The target is a glycosyltransferase 2-like domain-containing protein from Flavobacterium, possibly a single domain of it: MLAIIIPYYKLTFFEATLQSLAAQTCQDFKVYIGDDASPENPAMLLEKYKGKFDFVYHRFATNLGGTSLTKQWERCITLSGNEEWLMILGDDDVLGRM

The starting antibody Fv, numbered sequentially along each chain, was: VH: QVQLVESGGGLVKPGGSLRLSCVSSGFTFSIFAMSWVRQAPGGGLEWVANIELDDDYKYYVDSVKGRFTSSRDNTKNSLFLQLNSLRAEDTGIYYCTRDGYGFDNWGQGTLVTVSS VL: DVVLTQSPLSLPVILGQPASISCRSSQSFLSSINSGSLNWFQQRPGQSPRRLIYKLSDRASGVPERFSGSGSGTDFTLEISRVEAEDVGIYYCMQTLKAPWTFGQGTKVEIK

Predicted structure:
């Protein structure tokens, strides 16, 4: 089981990221979206992908990524469960089609 | 096992000061945001302060802004809340909480009483 | 600020019977994604609060299956399918939809 950690801040390219996850033929993963207190709430976009793959969403109270991307990544990792493997996927990255 | 232990509460007159401490164990303190939540005598709960992974990123509810200061020492697994210019309405039990999908772990609380 | 209003504020219950607590929000959560920002806490007599339900419907570790959370929009519910003596205490809803994070007033559950 793979945990895919998405530190989220910017909506601009995020749908492409979500589309790439929905397009996977093997979905033995769970996505954890950590919102870096973005002024751009992704909930309406994420609603379109409910049921397309397994994901959870959490919004943090304060922004960290503006001065420490590493700390934003660290707290997002704490959202994951007991998956054996994890990876970080940016909110503007795409996962190749399998 | 996650543990959070608060201390430093007490009886103080209006305008006085107290320093609350919270010592943690059983998790990697430095990668968790922490909060203070207080409980009024009538049972109401209020999120008072939040501090991110270090001292640079803090939030305070408007009623305590300018009077309360939160800090942390990641090398000692410790969270602090400096309470200044205390008022009667600040009376309550102060809980140290760990942030994760809400407040996922709570200490036992420390009582602050502000009374003449 | 998002205001959460619980009802009832006092809930006398009978052992073995179901119980239900309502939490109403001053602002709609709108989507099912945002509804995951609604949480429930339990405070037993003489104890600190503990997380009971998070992400709307997920039980925290060690929470029995008799507890369930649900809801959408402005209306959310905590249900206890069969009340046990250990369920006495105060229950709070809490939101992480919009800072500052806020709690309901609490519902005191007592055995009749």
């Amino acid at each position: 089981m793979l945990a895919i950690i998405i530190p989220y801040y910017k909506l601009t390219f995020f749908e492409a990221t979500l589309q790439s996850l929905a397009a996977q033929t093997c979905q033995d993963f769970k996505v954890y979206i950590g919102d870096d207190a973005s002024p751009e709430n992704p909930a309406m976009l994420l609603e379109k992908y409910k049921g397309k793959f397994d994901f959870v969403y959490h919004r943090f109270a304060t922004n960290l990524g503006g001065t420490s991307l590493t700390k934003q990544w660290e707290r997002c990792i704490t959202l994951s469960g007991n998956e054996e493997w994890l990876m970080i996927l940016g909110d503007d990255d795409v996962l190749g089609r399998m | 096992q996650v543990q959070l232990v608060e201390s430093g509460g007490g009886l103080v007159k209006p305008g006085g000061s107290l320093r609350l401490s919270c010592v943690s164990s059983g998790f990697t303190f430095s990668i968790f945001a922490m909060s203070w939540v207080r409980q009024a005598p009538g049972g109401g709960l209020e999120w008072v302060a939040n501090i991110e992974l270090d001292d640079d990123y803090k939030y305070y509810v408007d009623s305590v802004k300018g009077r309360f200061t939160s800090s942390r020492d990641n090398t000692k697994n410790s969270l602090f809340l400096q309470l200044n210019s205390l008022r009667a309405e600040d009376t309550g039990i102060y809980y140290c909480t760990r942030d994760g999908y809400g407040f996922d772990n709570w200490g036992q609380g420390t009582l602050v009483t502000v009374s003449s | 600020d998002v205001v959460l209003t619980q009802s009832p504020l006092s809930l006398p219950v009978i052992l073995g019977q179901p119980a239900s607590i309502s939490c109403r929000s001053s602002q709609s959560f709108l989507s099912s994604i945002n509804s995951g920002s609604l949480n429930w806490f339990q405070q037993r007599p003489g104890q600190s609060p503990r997380r009971l339900i998070y992400k709307l419907s997920d039980r925290a570790s060690g929470v029995p299956e008799r507890f369930s959370g649900s809801g959408s929009g402005t209306d959310f519910t905590l249900e206890i399918s069969r009340v046990e003596a250990e369920d006495v205490g105060i229950y709070y809803c809490m939101q992480t939809l919009k800072a500052p994070w806020t709690f309901g007033q609490g519902t005191k559950v007592e055995i009749k």

All structures and outcomes here were computed, and none was checked by experiment.

The heavy-chain swap Gly102Thr ranked worse than the starting design. This CDR-H3 glycine had grazed the target's His58, and the mutant could not be placed reliably, perhaps because a branched side chain crowded the loop.

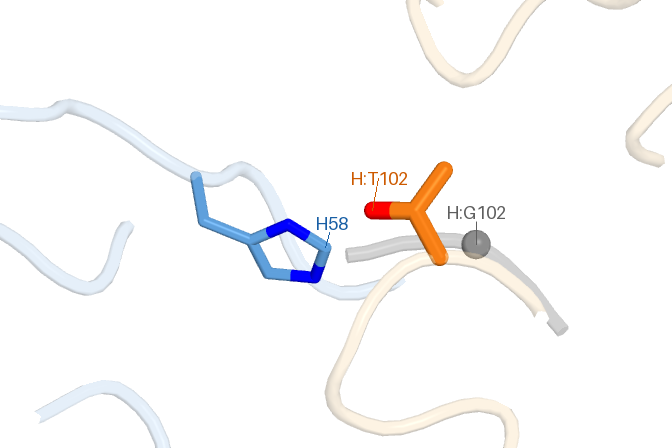
Heavy-chain Gly102Thr near His58, with the old side chain gray, the new one orange and target residues blue. Here and below, any dashes link polar atoms that lie close in one sampled model; some don't hold up in repeat predictions, and the text doesn't count them.

With light-chain Lys55Leu in CDR-L2, predicted affinity rose. The lysine had rested against the target's Val56, but close to the like charge of the target's Lys30. Leucine kept the hydrophobic contact and presumably relieved the repulsion. The swap was carried forward.

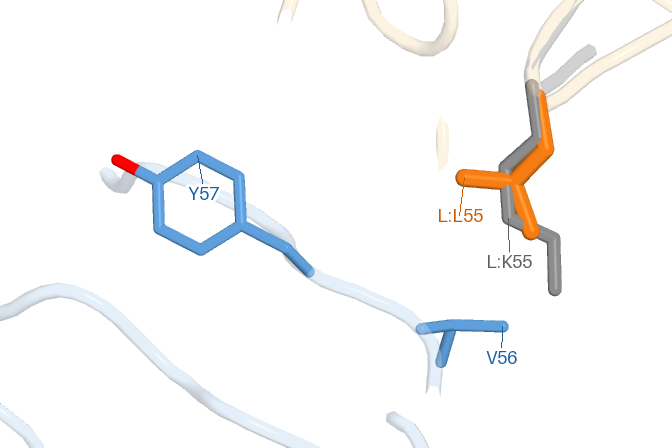
Light-chain Lys55Leu beside the target's Val56 and Tyr57.

Heavy-chain Leu53Arg + Tyr57Asn with light-chain Asn34Gly + Ser37Leu improved the modelled interface and became the best design so far. In CDR-H2, Arg53 traded leucine's contacts with the target's Leu64, Lys71 and Arg75 for a salt bridge to Glu74, while Asn57 stayed against the target's Leu64 but lost tyrosine's hydrogen bond to Thr67. In CDR-L1, Gly34 made little contact, as had the asparagine. Leu37 lay along the target's Tyr57, His58 and Arg59, where serine had found no steady partner. No one swap could be credited.

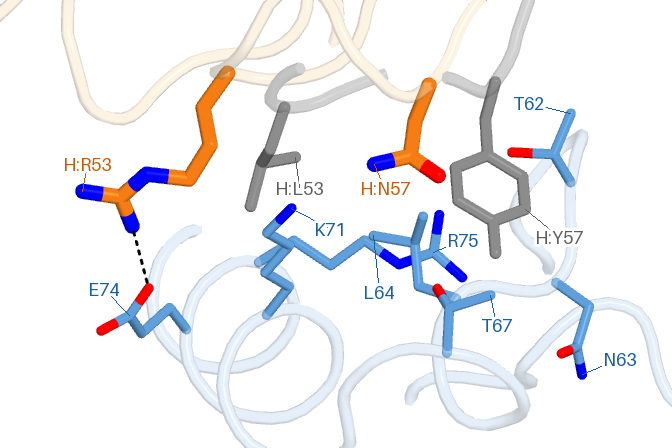
Heavy-chain Tyr57Asn and Leu53Arg with the target's Leu64, Thr67, Lys71, Glu74 and Arg75.

Light-chain Thr96Trp ranked far worse than the best design so far. The CDR-L3 threonine had only brushed the target's His58 and Arg59, yet tryptophan left the complex without a dependable arrangement. Slight contact evidently need not mean room for a large ring.

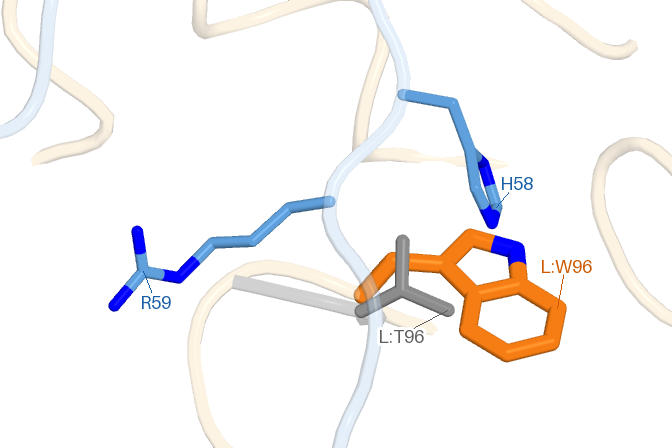
Light-chain Thr96Trp near the target's His58 and Arg59.

Predicted affinity fell sharply with light-chain Ser31Lys. The CDR-L1 serine had hydrogen-bonded to the target's Glu47 and the backbone of Ala43. Although lysine complements glutamate in charge, no convincing complex emerged, suggesting that a long side chain could not replace a hydroxyl held close to the helix.

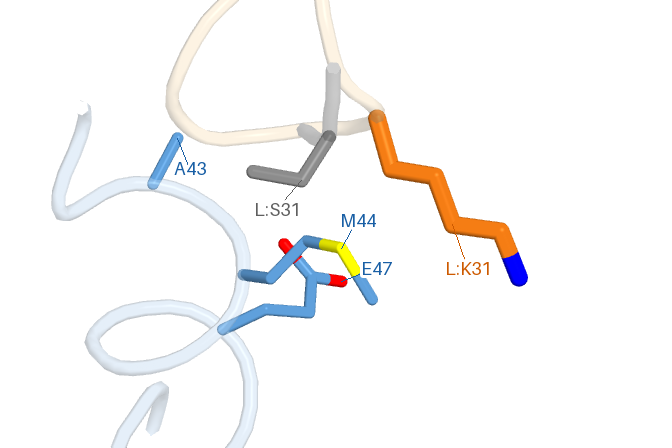
Light-chain Ser31Lys with the target's Ala43, Met44 and Glu47.

The mutant combining heavy-chain Gly100Pro with light-chain Ser32Arg + Ile33Leu + Gly34Asp was predicted to bind much more weakly. Its placement was uncertain, and blame could not be apportioned. Proline lacks the amide hydrogen that Gly100 may have used in its backbone bond to the target's His58. Arginine replaced a serine bonded to the target's Glu47 and Lys50, putting like charges close together, while the other swaps reshaped a well-buried isoleucine and charged its neighbor.

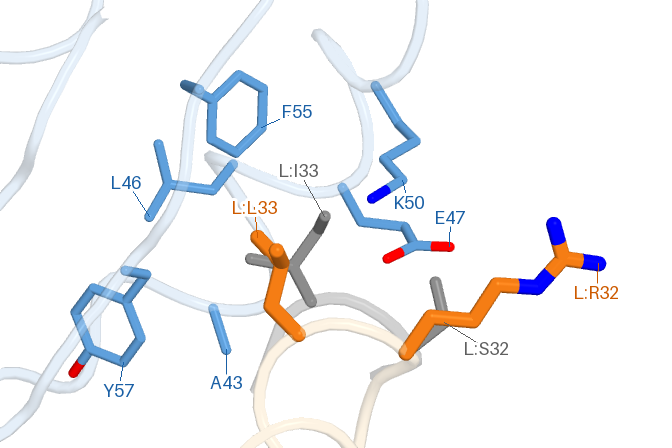
Light-chain Ile33Leu and Ser32Arg with the target's Leu46, Glu47, Lys50, Phe55 and Tyr57.

Heavy-chain Glu52Ile + Gly100Thr + Tyr101Phe + Gly102Leu also ranked far worse, with no trustworthy model of the complex. It removed the carboxylate paired with the target's Arg75 and the tyrosine hydroxyl suited to bonding with the backbone of the target's Leu79, and it enlarged both CDR-H3 glycines. Any of these could have contributed.

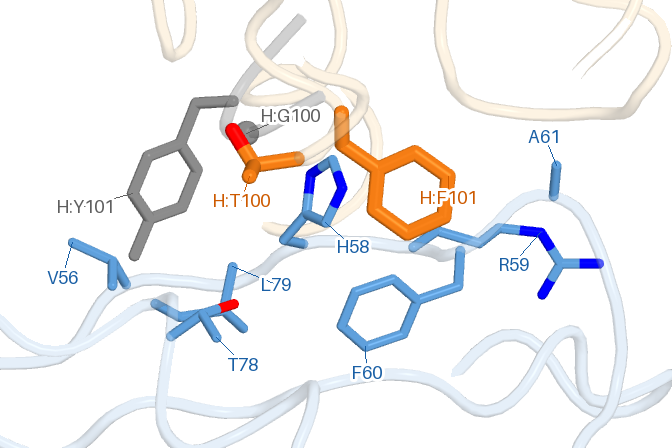
Heavy-chain Tyr101Phe and Gly100Thr, overlaid on the earlier design's pose, near the target's Val56, His58, Thr78 and Leu79.

Light-chain Ser31Thr was predicted to bind more tightly and was retained. Threonine preserved serine's hydrogen bonds to the target's Glu47 and Ala43 backbone, and added close contact with Ala43 and Met44, although light-chain Leu30 lost touch with that methionine. The added methyl group probably filled space without disturbing the hydroxyl.

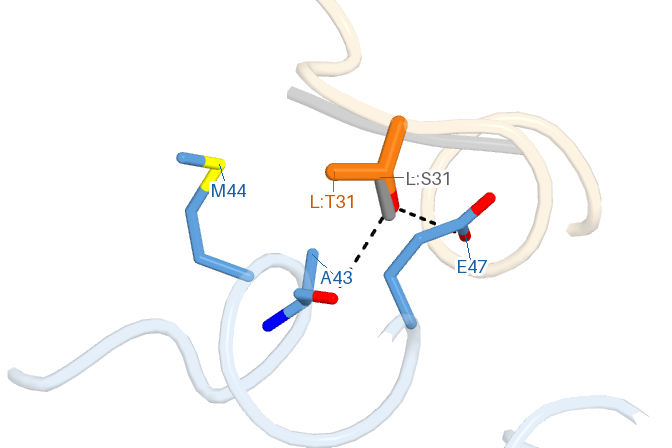
Light-chain Ser31Thr against the target's Ala43, Met44 and Glu47.

The modelled interface deteriorated badly with light-chain Leu30His. Leucine had leaned on the target's Asn41 and Ala43, whereas histidine only skimmed Met44, and light-chain Thr31 lost its packing against the target's Ala43. Heavy-chain Glu52 gained a hydrogen bond to the target's Thr62, but this apparently could not offset the poorer fit of a polar ring.

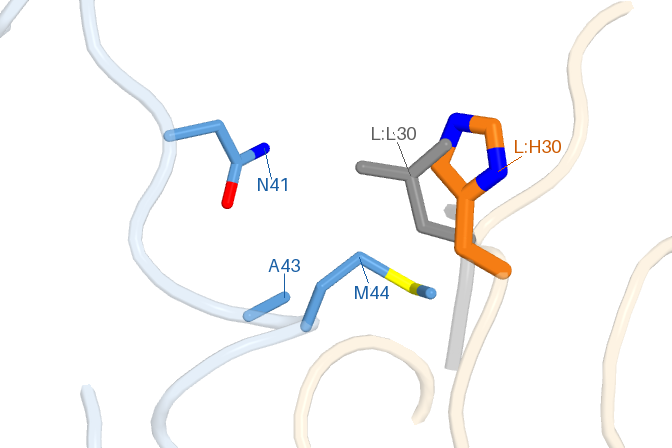
Light-chain Leu30His near the target's Asn41, Ala43 and Met44.

Heavy-chain Phe32Met in CDR-H1 ranked far worse. Phenylalanine had touched the target's Thr78, and the methionine mutant had no well-defined position on the target. That modest contact hardly explained so large a fall; the ring may also have supported the antibody's own loops.

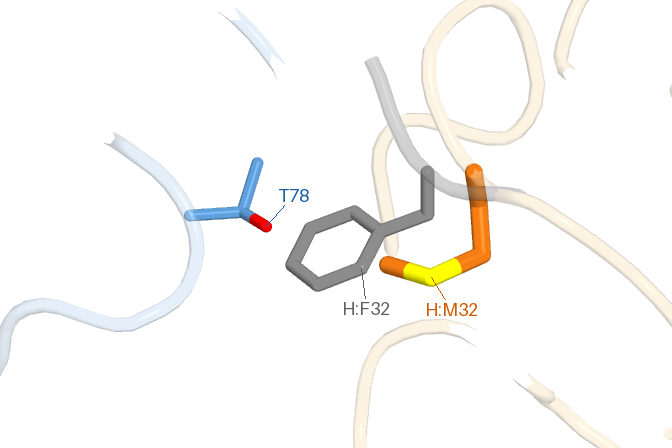
Heavy-chain Phe32Met beside the target's Thr78.

With heavy-chain Gly100Asp, predicted affinity dropped steeply. The glycine's backbone bond to the target's His58 disappeared, aspartate found no lasting partner, and the antibody docked differently. An unpaired charge may have been too costly to bury here.

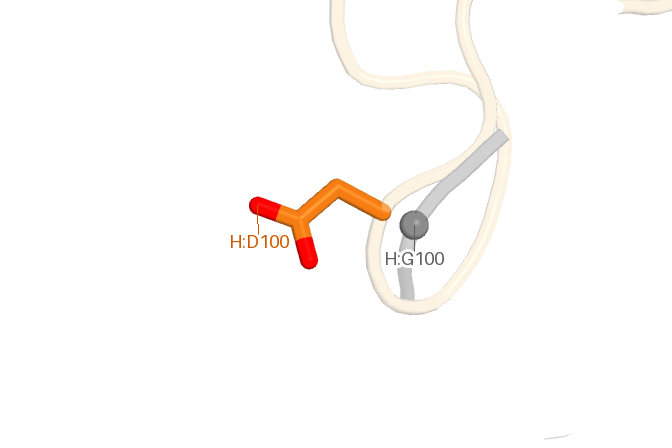
Heavy-chain Gly100Asp, with the old binder overlaid on the new pose and no target residue close enough to be drawn.

Light-chain Ile33Trp was predicted to bind far more weakly. Isoleucine had nestled among the target's Leu46, Glu47, Lys50, Phe55 and Tyr57, its backbone bonded to Glu47. The mutant could not be seated with any certainty, most likely because the indole outgrew this hollow between helix and strand.

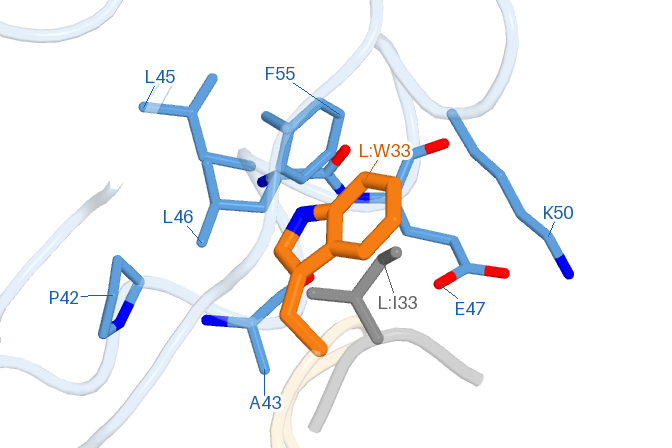
Light-chain Ile33Trp, overlaid on the earlier design's pose, among the target's Ala43, Leu46, Glu47, Lys50 and Phe55.

Heavy-chain Gly100His ranked better and became the best design so far. The backbone bond to the target's His58 gave way to a hydrogen bond from histidine to the backbone of the target's Thr78. Heavy-chain Arg53 also gained a bond to the target's Glu74 backbone, while heavy-chain Phe32 lost contact with Thr78. Position 100 could therefore take a side chain, and histidine probably suited it because imidazole can donate to a backbone carbonyl, which aspartate normally cannot.

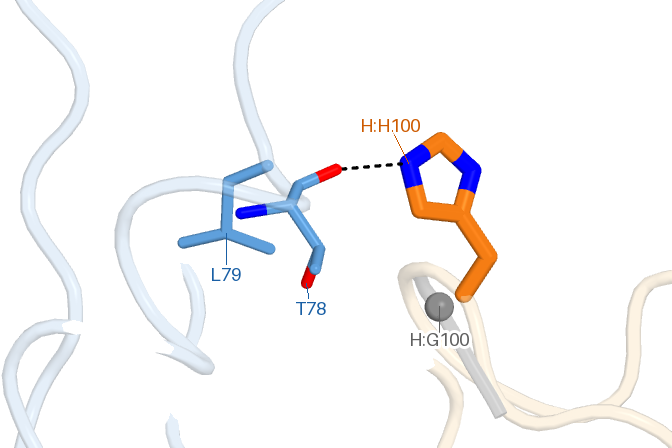
Heavy-chain Gly100His beside the target's Thr78 and Leu79.

For heavy-chain Arg53Lys + Asp56Gly + Tyr101Asn with light-chain Thr31Ile, the modelled interface deteriorated severely. No credible complex was obtained. The swaps altered the partner of the target's Glu74, removed a salt bridge to its Lys71, withdrew the ring lying against its Val56, His58 and Leu79, and deleted the hydroxyl facing its Ala43 and Glu47. Their separate costs remained unknown.

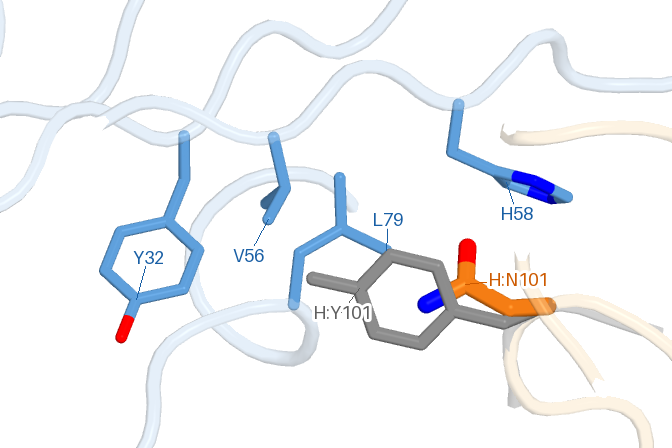
Heavy-chain Tyr101Asn, overlaid on the earlier design's pose, with the target's Tyr32, Val56, His58 and Leu79.

Heavy-chain His100Leu with light-chain Leu37Phe + Leu55Lys + Trp101Tyr ranked far worse, and its docking was unresolved. Leucine could not make histidine's bond to the target's Thr78, and the rings at light-chain positions 37 and 101 changed the shapes meeting the target's Tyr57 to Ala61. Lys55 restored a charge already disfavored on its own, though it need not have caused the whole loss.

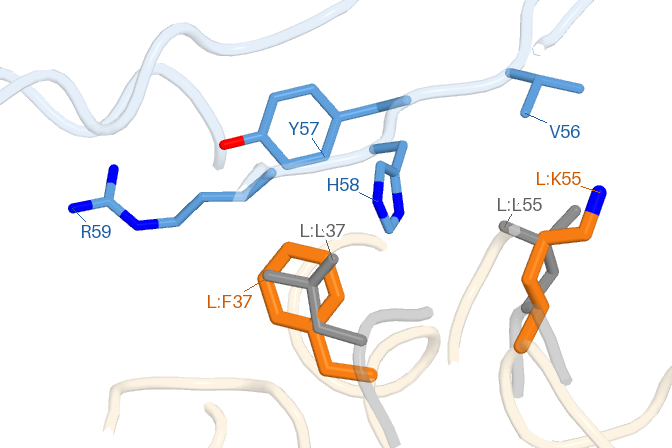
Light-chain Leu37Phe and Leu55Lys with the target's Val56, Tyr57, His58 and Arg59.

Light-chain Trp101Met in CDR-L3 lowered predicted affinity. Methionine still reached the target's Ala61, but heavy-chain Trp47 lost contact with that alanine, and light-chain Thr96 with the target's His58. The broad indole seemed to hold its neighbors in place.

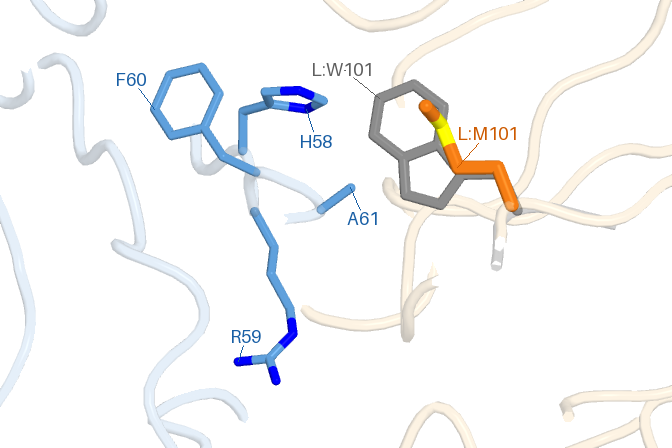
Light-chain Trp101Met near the target's His58, Arg59, Phe60 and Ala61.

Light-chain Leu37Asp was predicted to bind much more weakly. Where leucine had covered the target's Tyr57, His58 and Arg59, aspartate merely grazed Tyr57 and Arg59 and formed no salt bridge. Light-chain Thr96 also parted from the target's His58.

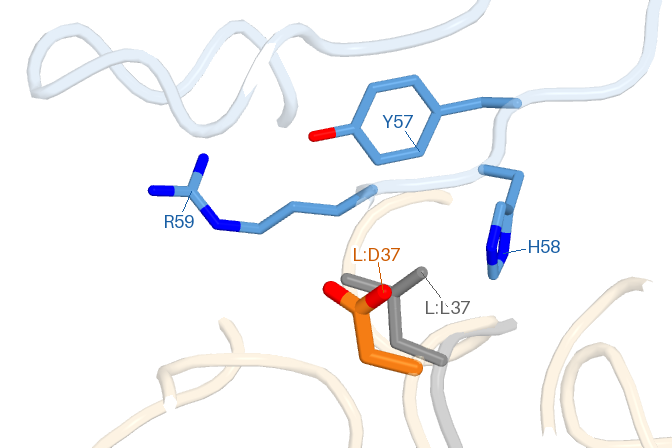
Light-chain Leu37Asp with the target's Tyr57, His58 and Arg59.

The swap Leu37Asn in the light chain likewise ranked far worse. Asparagine made the same faint contacts as aspartate, light-chain Thr96 again left the target's His58, and light-chain Leu30 left the target's Asn41. Since the neutral amide also fared badly, lost nonpolar packing was a likelier cause than charge alone.

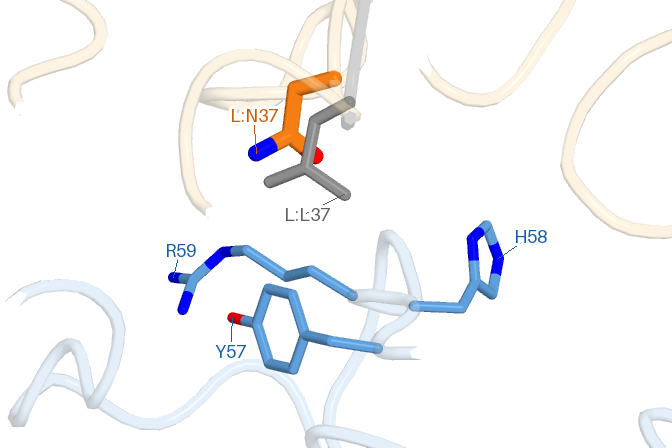
Light-chain Leu37Asn with the target's Tyr57, His58 and Arg59.

The best design overall carried heavy-chain Leu53Arg + Tyr57Asn + Gly100His and light-chain Ser31Thr + Asn34Gly + Ser37Leu + Lys55Leu. It ranked far better than the start, and its interface was predicted with confidence: VH: QVQLVESGGGLVKPGGSLRLSCVSSGFTFSIFAMSWVRQAPGGGLEWVANIERDDDNKYYVDSVKGRFTSSRDNTKNSLFLQLNSLRAEDTGIYYCTRDHYGFDNWGQGTLVTVSS VL: DVVLTQSPLSLPVILGQPASISCRSSQSFLTSIGSGLLNWFQQRPGQSPRRLIYLLSDRASGVPERFSGSGSGTDFTLEISRVEAEDVGIYYCMQTLKAPWTFGQGTKVEIK

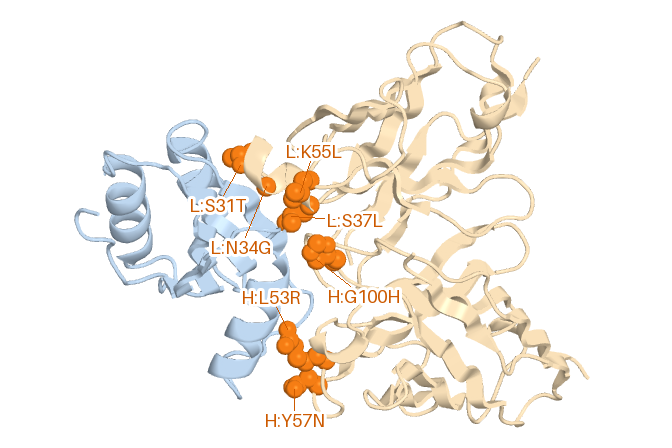
The whole final complex, with the target pale blue, the binder pale orange and side chains that differ from the start as orange spheres.

Along the target's strand from Phe55 to Arg59 and the adjoining Ala61, the predictions favored well-fitted hydrophobic side chains: light-chain Ile33, Leu37, Leu55 and Trp101, alongside heavy-chain Tyr101. At the target's Ala43 to Lys50 helix, they favored leucine at light-chain position 30 and small hydroxyl residues next to it, with Thr31 preferred to serine and Ser32 bonding to Glu47 and Lys50.

Facing the target's Lys71 to Leu79 helix, the favored design matched charges, pairing heavy-chain Glu52 with Arg75, Arg53 with Glu74, and Asp54 and Asp56 with Lys71, although none of these was tested alone. Heavy-chain His100 and Tyr101 supplied hydrogen bonds to the target's backbone at Thr78 and Leu79.

The predictions argued against tryptophan at light-chain positions 33 and 96, lysine at 31 and 55, histidine at 30 and small polar residues at 37. In the heavy chain, they disfavored aspartate at 100 and threonine in place of Gly102. Flexible methionine was a poor substitute for the ring of either heavy-chain Phe32 or light-chain Trp101.